# Substitutions in a nanobody designed against ribosomal protein eL30

The target was the eukaryotic large ribosomal subunit protein eL30.

Target sequence: MVATKKTKKSLESINSRLQLVMKSGKYVLGYKQTLKMIRHGKVKLVILANNCPALRKSEVEYYAMLAKTGVHHYSGNNIELGTACGKYYRVCTLAIIDPGDSDIIRNMPEQTGEK

Starting nanobody, numbered sequentially rather than by an antibody scheme: QVQLQESGGGLVQAGGSLRLSCAASGSISENIIFGWYRQAPGKQRELVAVIIGSRSGEADSVKGRFTISRDNAKNTVYLQMDSLRPEDTAVYYCNALDTSSPEYIYWGQGTQVTVSS

A model of the two together, with the target as the first chain:
């Protein structure tokens, strides 16, 4: 399948931008810490794995919308997101507090199959 | 348990307005978050508005055009949709998230909104 507005490079690009956040920025991992930071107004961007349970996904989306925090729906599952964050465990939810040297917030591409 | 019943959908010309209603019944707790989602043909369901108590927010794609509100006396949530565009055509779903323990999520059946050019 070929999509003119969508390339496989955007998926690889998000992983590279995430790795730079992990090296140079500030973040929290996990559902409860993400909600806590959203409520405190500290979060610049939230990333959700594609297999995040519907209840958790909805709750995070709701609080993010109230806080005017962007949400990116990562195309991979919680194993793939964990690996992208350089972790040996699954990551369902990630909150970026400070992107550091990463341009992940300024140049977020359109999400595949979701807006 | 919570039951949700949407109404107010229909066919409207571009630039027009509609007001969707979502009547909530059952065990309404103080920790319930209400939202409106929409799903256009061939698209994934997306959150367009949310309300908790007196706090509310709308998605950037509809900001300034859609307004969520709630009448606590009637346990009814509204979505006022102004300056409608053909791209707003979708099935609109009312949603309630009960954040009490145990947490529950409830969906309405949906109401069709069709915006003609």
């Amino acid at each position: 399948m070929v999509a003119t507005k969508k390339t496989k490079k955007s998926l690889e690009s998000i992983n590279s931008r995430l790795q730079l956040v992990m090296k140079s920025g500030k973040y929290v991992l996990g559902y409860k810490q993400t909600l806590k930071m959203i409520r405190h107004g500290k979060v610049k961007l939230v990333i959700l794995a594609n297999n995040c349970p519907a209840l958790r996904k909805s709750e995070v989306e709701y609080y993010a919308m109230l806080a005017k925090t962007g949400v990116h729906h990562y195309s991979g599952n919680n194993i793939e997101l964990g690996t992208a964050c350089g972790k040996y465990y699954r990551v369902c939810t990630l909150a970026i507090i400070d992107p550091g040297d990463s341009d992940i917030i300024r140049n977020m591409p359109e999400q595949t199959g979701e807006k | 348990q919570v039951q949700l019943q949407e109404s107010g959908g229909g066919l409207v010309q571009a630039g027009g307005s509609l007001r969707l209603s979502c009547a909530a019944s059952g065990s309404i707790s103080e920790n319930i978050i209400f939202g409106w989602y929409r799903q256009a043909p061939g698209k994934q369901r997306e959150l367009v508005a949310v309300i908790i108590g007196s706090r509310s927010g709308e998605a950037d794609s509809v900001k300034g055009r859609f307004t969520i509100s709630r009448d606590n006396a009637k346990n009814t949530v509204y979505l006022q949709m102004d300056s409608l565009r053909p791209e707003d055509t979708a099935v609109y779903y009312c949603n309630a998230l009960d954040t009490s323990s145990p947490e529950y999520i409830y969906w309405g059946q949906g109401t069709q909104v069709t915006v003609s050019s």

All structures and binding changes were computational predictions, not measurements.

## 1. R55S+G57L+E58P

In the binder's CDR2, Arg55 rested against target Leu66, Gly57 grazed target Met65 and Leu66, and Glu58 grazed Met65. Replacing all three was predicted to diminish binding, and the starting design remained the current lead. The mutant could not be placed reliably on the target. Losing a glycine and gaining a proline may have restricted the backbone, but the individual effects were not separable.

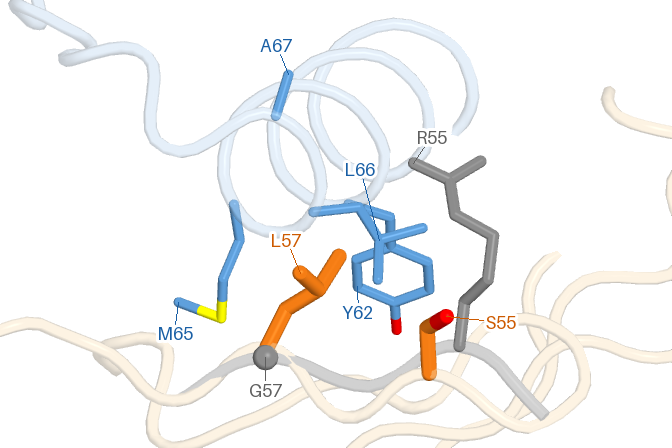
G57L and R55S overlaid on the earlier pose near target Met65 and Leu66, with old side chains gray, new ones orange and target residues blue. Dashes in these pictures mark polar contacts in a single prediction; some don't hold up in repeat predictions, and the text doesn't count them.

## 2. G35Q

Gly35 in CDR1 made only marginal contact with target Tyr62. With glutamine there, the modelled interaction got weaker, and the substitution was dropped. No dependable complex emerged. Having no side chain, glycine probably left room for the tyrosine ring that glutamine would have crowded.

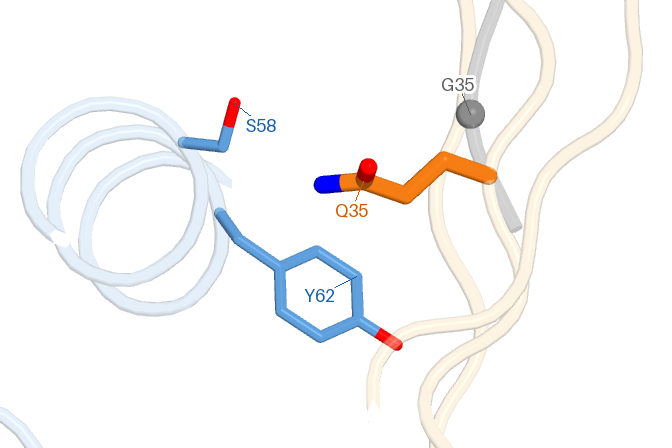
G35Q beside target Ser58 and Tyr62.

## 3. N95G

Asn95 in CDR3 formed a hydrogen bond with target Tyr62. Its replacement by glycine was predicted to be deleterious and was not kept. The binding geometry became uncertain, plausibly because removing the amide deprived the tyrosine of a polar partner.

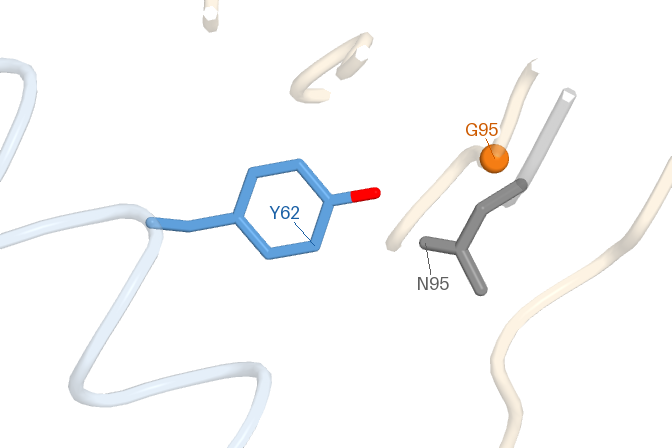
N95G beside target Tyr62.

## 4. I52H+I105Q

Ile52 in CDR2 lay against target Leu66, and Ile105 in CDR3 against target Leu55. The pair of substitutions was predicted to boost binding, and this mutant became the current lead.

His52 and Gln105 each preserved the leucine contact, and Gln105 added a hydrogen bond to target Ser58. Binder Glu103 also no longer sat near the like charge of target Glu59. Glutamine can lay its methylene groups against a leucine while its amide reaches a hydroxyl, which may explain the gain, although neither substitution was tested alone.

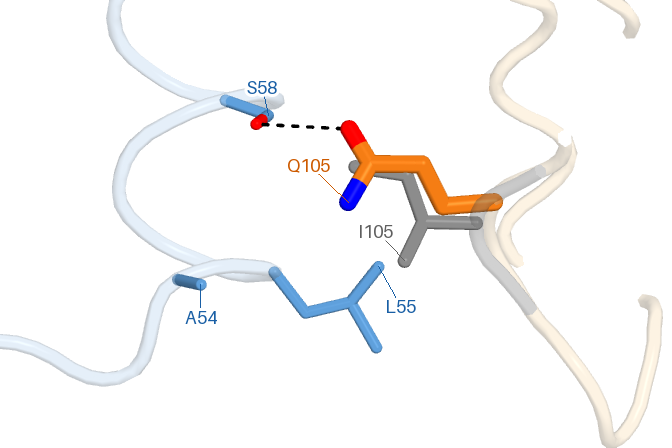
I105Q with target Ala54, Leu55 and Ser58.

## 5. F34W+T99S

Phe34 in CDR1 brushed target Tyr62, and Thr99 in CDR3 brushed target Glu59. The combination was predicted to be roughly neutral, leaving the current lead in place. Trp34 had no consistent target contact, while Ser99 lightly touched target Tyr63. Neither position appeared to supply much direct contact before or after.

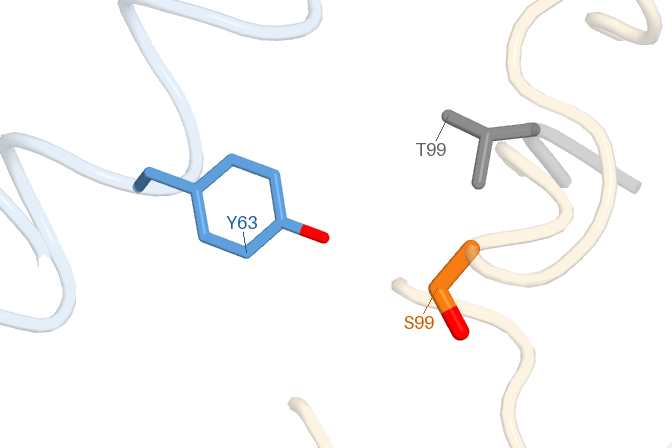
T99S near target Tyr63, with the old binder overlaid on the new pose.

## 6. V50M+S56M+L97W

Binder Val50 nestled among target Tyr62, Met65 and Leu66, binder Ser56 made a backbone hydrogen bond to target Lys68, and binder Leu97 contacted target Glu59 and Tyr62. The modelled interaction became far weaker, and the mutant was discarded. It had no trustworthy pose. Larger side chains at 50 and 97 may have overfilled the space around Tyr62, though no single substitution could be blamed.

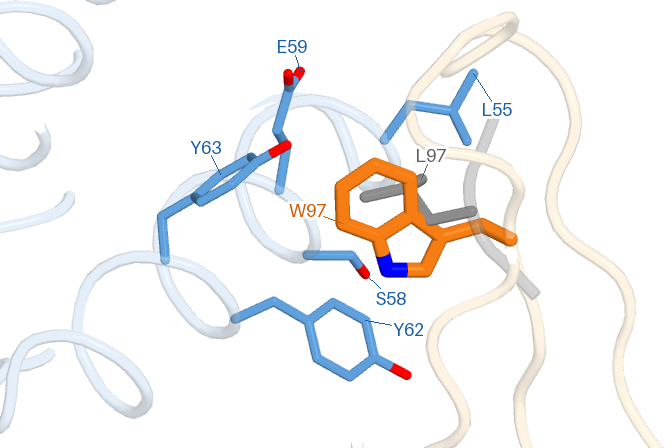
L97W among target Leu55, Glu59, Tyr62 and Tyr63.

## 7. I33R+V50L+G57D

Ile33 in CDR1 lay against target Tyr62 and Tyr63. In CDR2, Val50 met target Tyr62, Met65 and Leu66, while Gly57 skimmed Met65, Leu66 and Lys68. Together the substitutions were predicted to be strongly deleterious and were rejected. The new contacts could not be assigned with confidence. Placing charges beside a largely hydrophobic surface, altering the fit at position 50, or both could have been responsible.

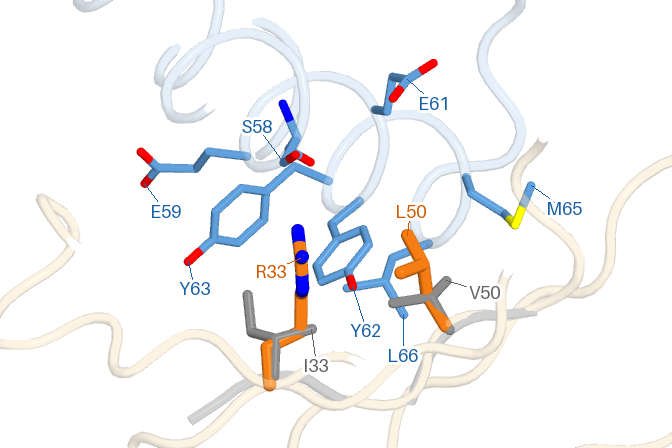
I33R and V50L overlaid on the earlier pose near target Tyr62, Tyr63, Met65 and Leu66.

## 8. S56A

Ser56 in CDR2 was hydrogen-bonded through its backbone to target Lys68. Alanine left predicted binding essentially unchanged and was not adopted. Ala56 made the same bond, suggesting that the serine hydroxyl was dispensable for this main-chain contact.

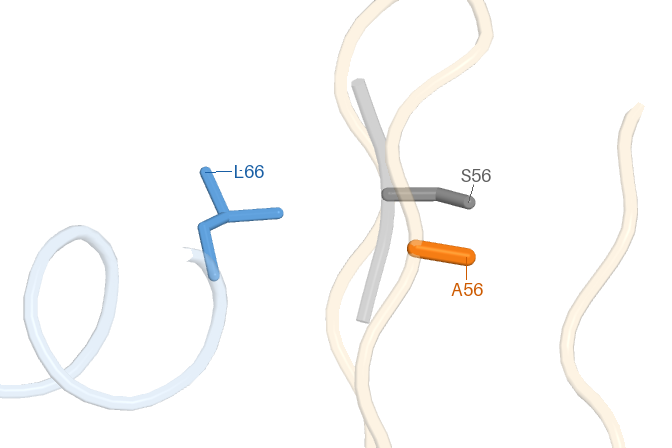
S56A near target Leu66.

## 9. F34W

Binder Phe34, at the fringe of target Tyr62, was next changed to tryptophan on its own. The predicted effect was about neutral, so phenylalanine stayed. Trp34 again made no persistent contact with the target, and the larger ring seemed to be tolerated without adding anything.

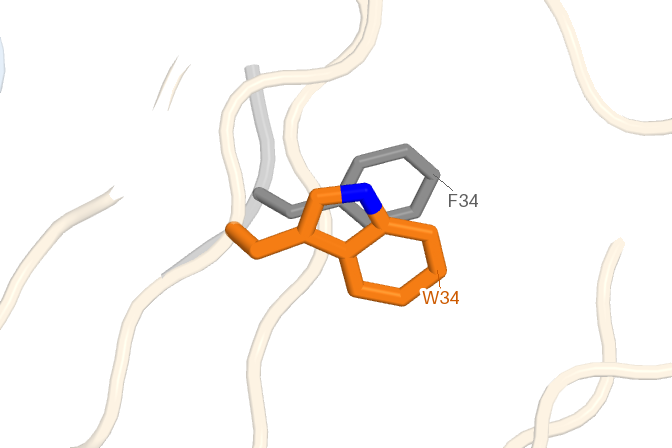
F34W, with no target residue close enough to be drawn.

## 10. E103Y

Glu103 in CDR3 had no stable target contact in the current lead, although it had been near target Glu59 in the starting design. With tyrosine, the modelled interaction got stronger, and the mutant became the current lead.

Tyr103 lay against target Leu55 and Glu59 and hydrogen-bonded to the latter. Tyrosine probably suited this mixed surface because its ring could cover nonpolar atoms while its hydroxyl could donate to a carboxylate that glutamate would repel.

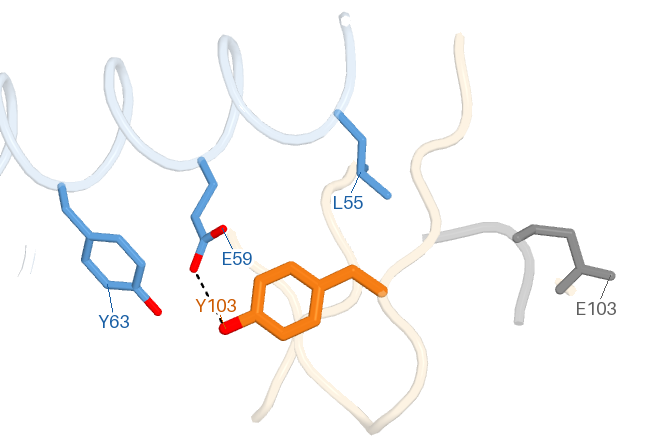
E103Y with target Leu55, Glu59 and Tyr63, the old binder overlaid on the new pose.

## 11. N95R

Binder Asn95 both touched and hydrogen-bonded to target Tyr62. Arginine was predicted to diminish binding sharply and was not retained. Arg95 still touched Tyr62, but its hydrogen bond went to target Ser58, and binder Tyr37 and Gln105 lost their own bonds to that serine. The long, charged side chain apparently disrupted a polar network into which the compact asparagine had fitted.

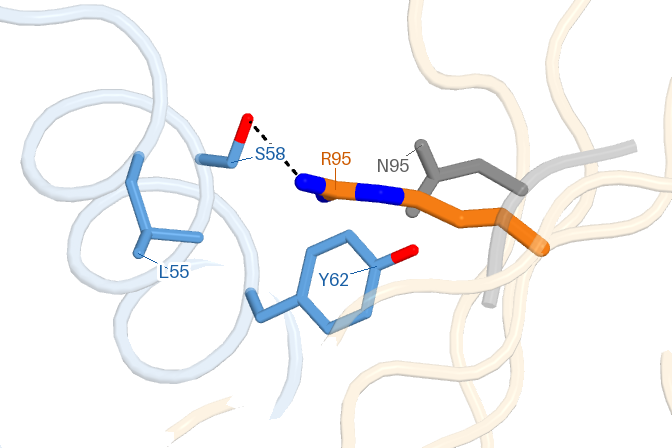
N95R with target Leu55, Ser58 and Tyr62.

## 12. S56T+S101P+P102S

Binder Ser56 held its backbone bond to target Lys68, whereas Ser101 and Pro102 in CDR3 had no regular target contact. The three substitutions were predicted to be beneficial and were carried forward into the current lead.

Thr56 kept the backbone bond, and Pro101 and Ser102 still made no lasting contact, but binder Thr99 now settled against target Glu59. Moving the proline may have reshaped CDR3, although the direct contacts of the substituted residues did not explain the gain, and none was isolated.

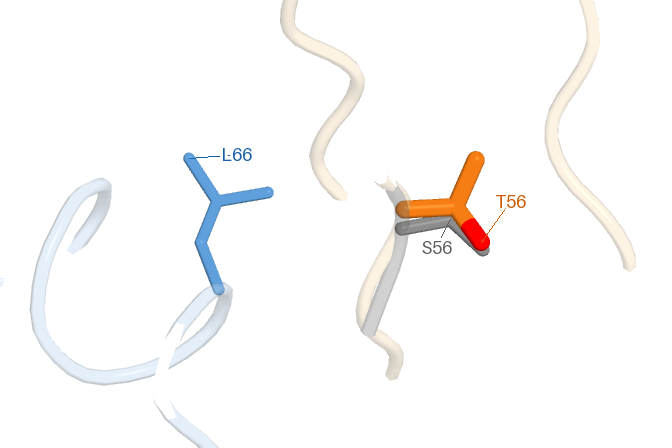
S56T near target Leu66.

## 13. F34D+R55Y+Y103F

Binder Phe34 grazed target Tyr62, and binder Arg55 lay against target Leu66 and hydrogen-bonded to its backbone. Binder Tyr103 covered target Leu55 and Glu59, bonding to the glutamate. Predicted binding fell steeply, and the current lead stood.

No reliable pose was obtained. Phenylalanine lacked the hydroxyl for bonding to Glu59, Tyr55 may not have reproduced the arginine's bond, and aspartate at the probably inward-facing position 34 could have disturbed the nanobody's fold. Their shares of the loss were unknown.

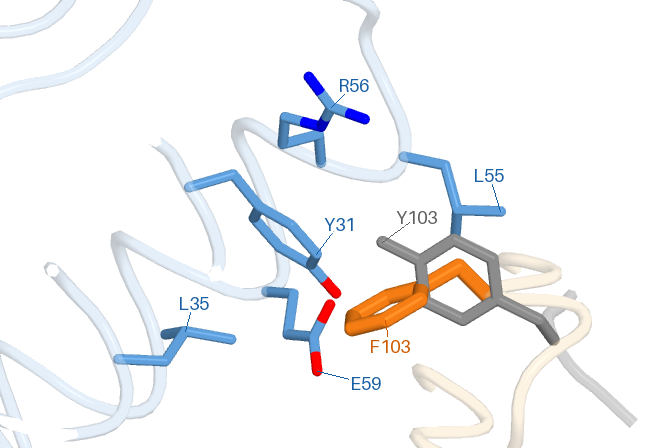
Y103F overlaid on the earlier pose near target Tyr31, Leu55, Arg56 and Glu59.

## 14. L97G+Y103H

In CDR3, Leu97 contacted target Leu55, Glu59 and Tyr62, while Tyr103 shared the first two and hydrogen-bonded to Glu59. This mutant was predicted to be highly deleterious and was set aside. Its placement on the target was uncertain. Removing the leucine side chain while shrinking the nearby ring probably left this patch poorly covered.

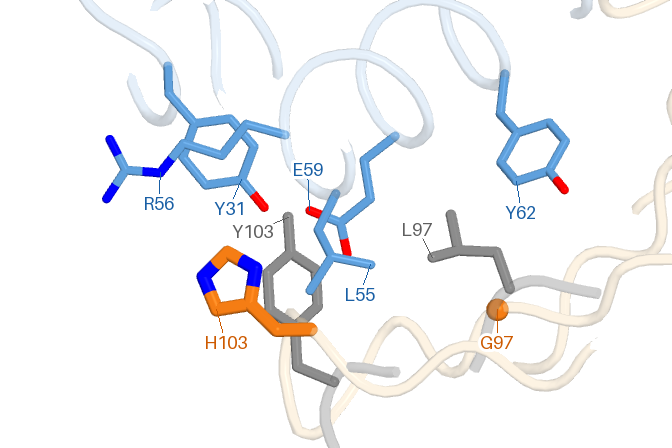
Y103H and L97G with target Leu55, Arg56, Glu59 and Tyr62.

## 15. V50L

Val50 in CDR2 sat against target Tyr62, Met65 and Leu66. Leucine made the modelled interaction much weaker, so valine was retained.

Leu50 reached the same target residues, but other contacts disappeared: binder His52 left target Leu66, binder Thr56 lost its bond to target Lys68, and binder Asn95 no longer packed against Tyr62. The slightly longer, differently branched side chain seemed to wedge the surfaces apart. This agreed with the losses in mutants 6 and 7, which also enlarged position 50.

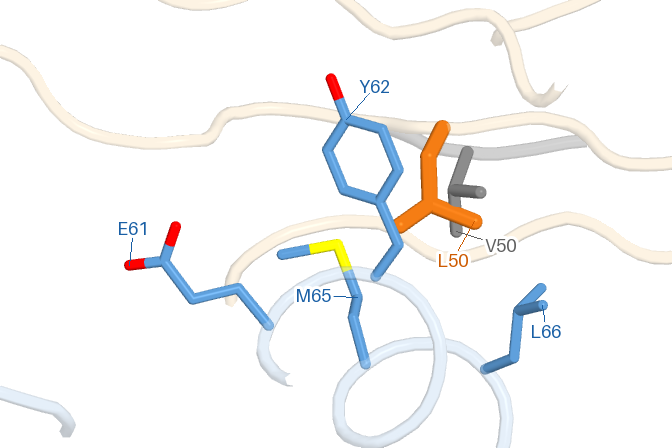
V50L with target Glu61, Tyr62, Met65 and Leu66.

## 16. F34Y+L97I

Binder Phe34 made glancing contact with target Tyr62, and binder Leu97 lay across target Leu55, Glu59 and Tyr62. The pair was predicted to diminish binding greatly and was not carried forward.

Tyr34 remained marginal, and Ile97 kept the leucine's partners while adding target Ser58, but binder His52 lost contact with target Leu66. These changes did not readily explain so large an effect. Altered branching at 97 or the new hydroxyl at 34 may have shifted the fit.

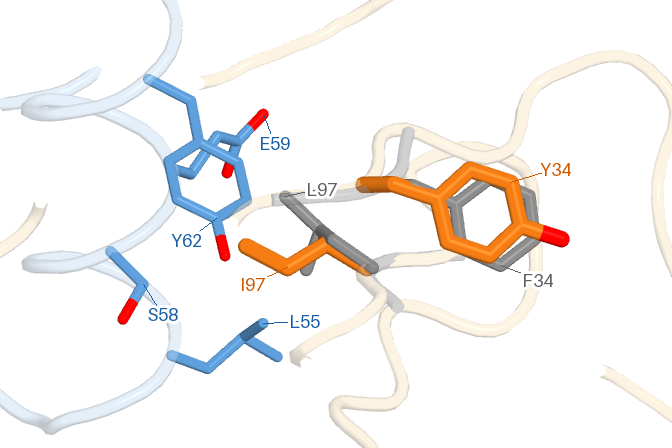
L97I and F34Y with target Leu55, Ser58, Glu59 and Tyr62.

## 17. V50W+R55I+N95F

Binder Val50 contacted target Tyr62, Met65 and Leu66, while binder Arg55 and Asn95 touched and hydrogen-bonded to Leu66 and Tyr62, respectively. The modelled interaction got far weaker, and the current lead was kept. No credible arrangement of the complex was found. Tryptophan probably crowded position 50, and neither the isoleucine nor the phenylalanine side chain could replace the hydrogen bonds.

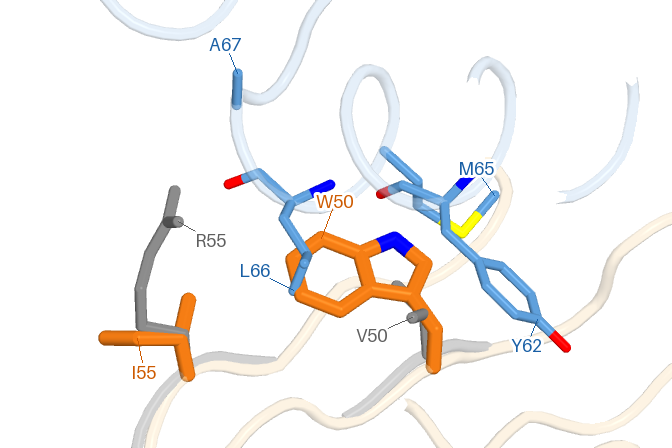
V50W and R55I overlaid on the earlier pose near target Tyr62, Met65 and Leu66.

## Final design and target preferences

The best design was mutant 12, which carried I52H+S56T+S101P+P102S+E103Y+I105Q. It was predicted to bind far more strongly than the starting nanobody, through a confidently modelled interface.

Final sequence: QVQLQESGGGLVQAGGSLRLSCAASGSISENIIFGWYRQAPGKQRELVAVIHGSRTGEADSVKGRFTISRDNAKNTVYLQMDSLRPEDTAVYYCNALDTSPSYYQYWGQGTQVTVSS

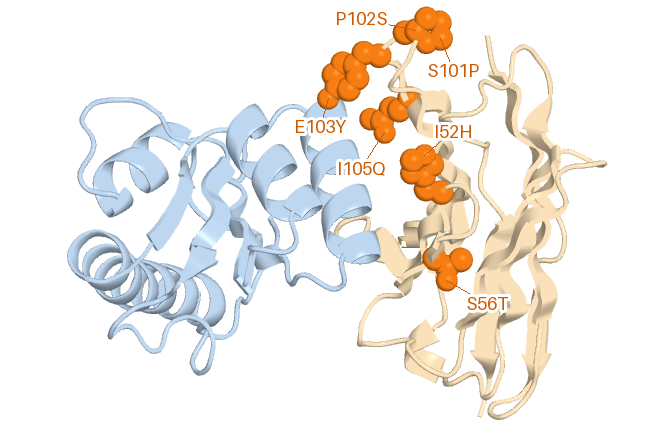
The final complex, with the target pale blue, the binder pale orange and side chains that differ from the start as orange spheres.

The predictions favored a close fit around target Tyr62 and its helical neighbors. Binder Ile33, Leu47, Val50 and Leu97 supplied aliphatic packing, while the Gly35 backbone and compact Asn95 hydrogen-bonded to Tyr62. Framework Tyr37 lay against the same residue and bonded to target Ser58 and Glu61.

Around target Leu55, Ser58 and Glu59, they favored uncharged side chains that could both pack and hydrogen-bond, such as binder Tyr103 and Gln105. At the other end, binder His52 and Arg55 covered target Leu66, and binder position 56 reached target Lys68 through its backbone, whether it held serine, alanine or threonine.

The predictions disfavored enlarging binder Gly35 or Val50 and replacing Asn95 with either glycine or a long, charged residue, and they preferred tyrosine to an acid near target Glu59. Changes to binder Ile33, Arg55, Gly57 and Leu97 also accompanied weaker modelled binding, although these were tested only in combinations.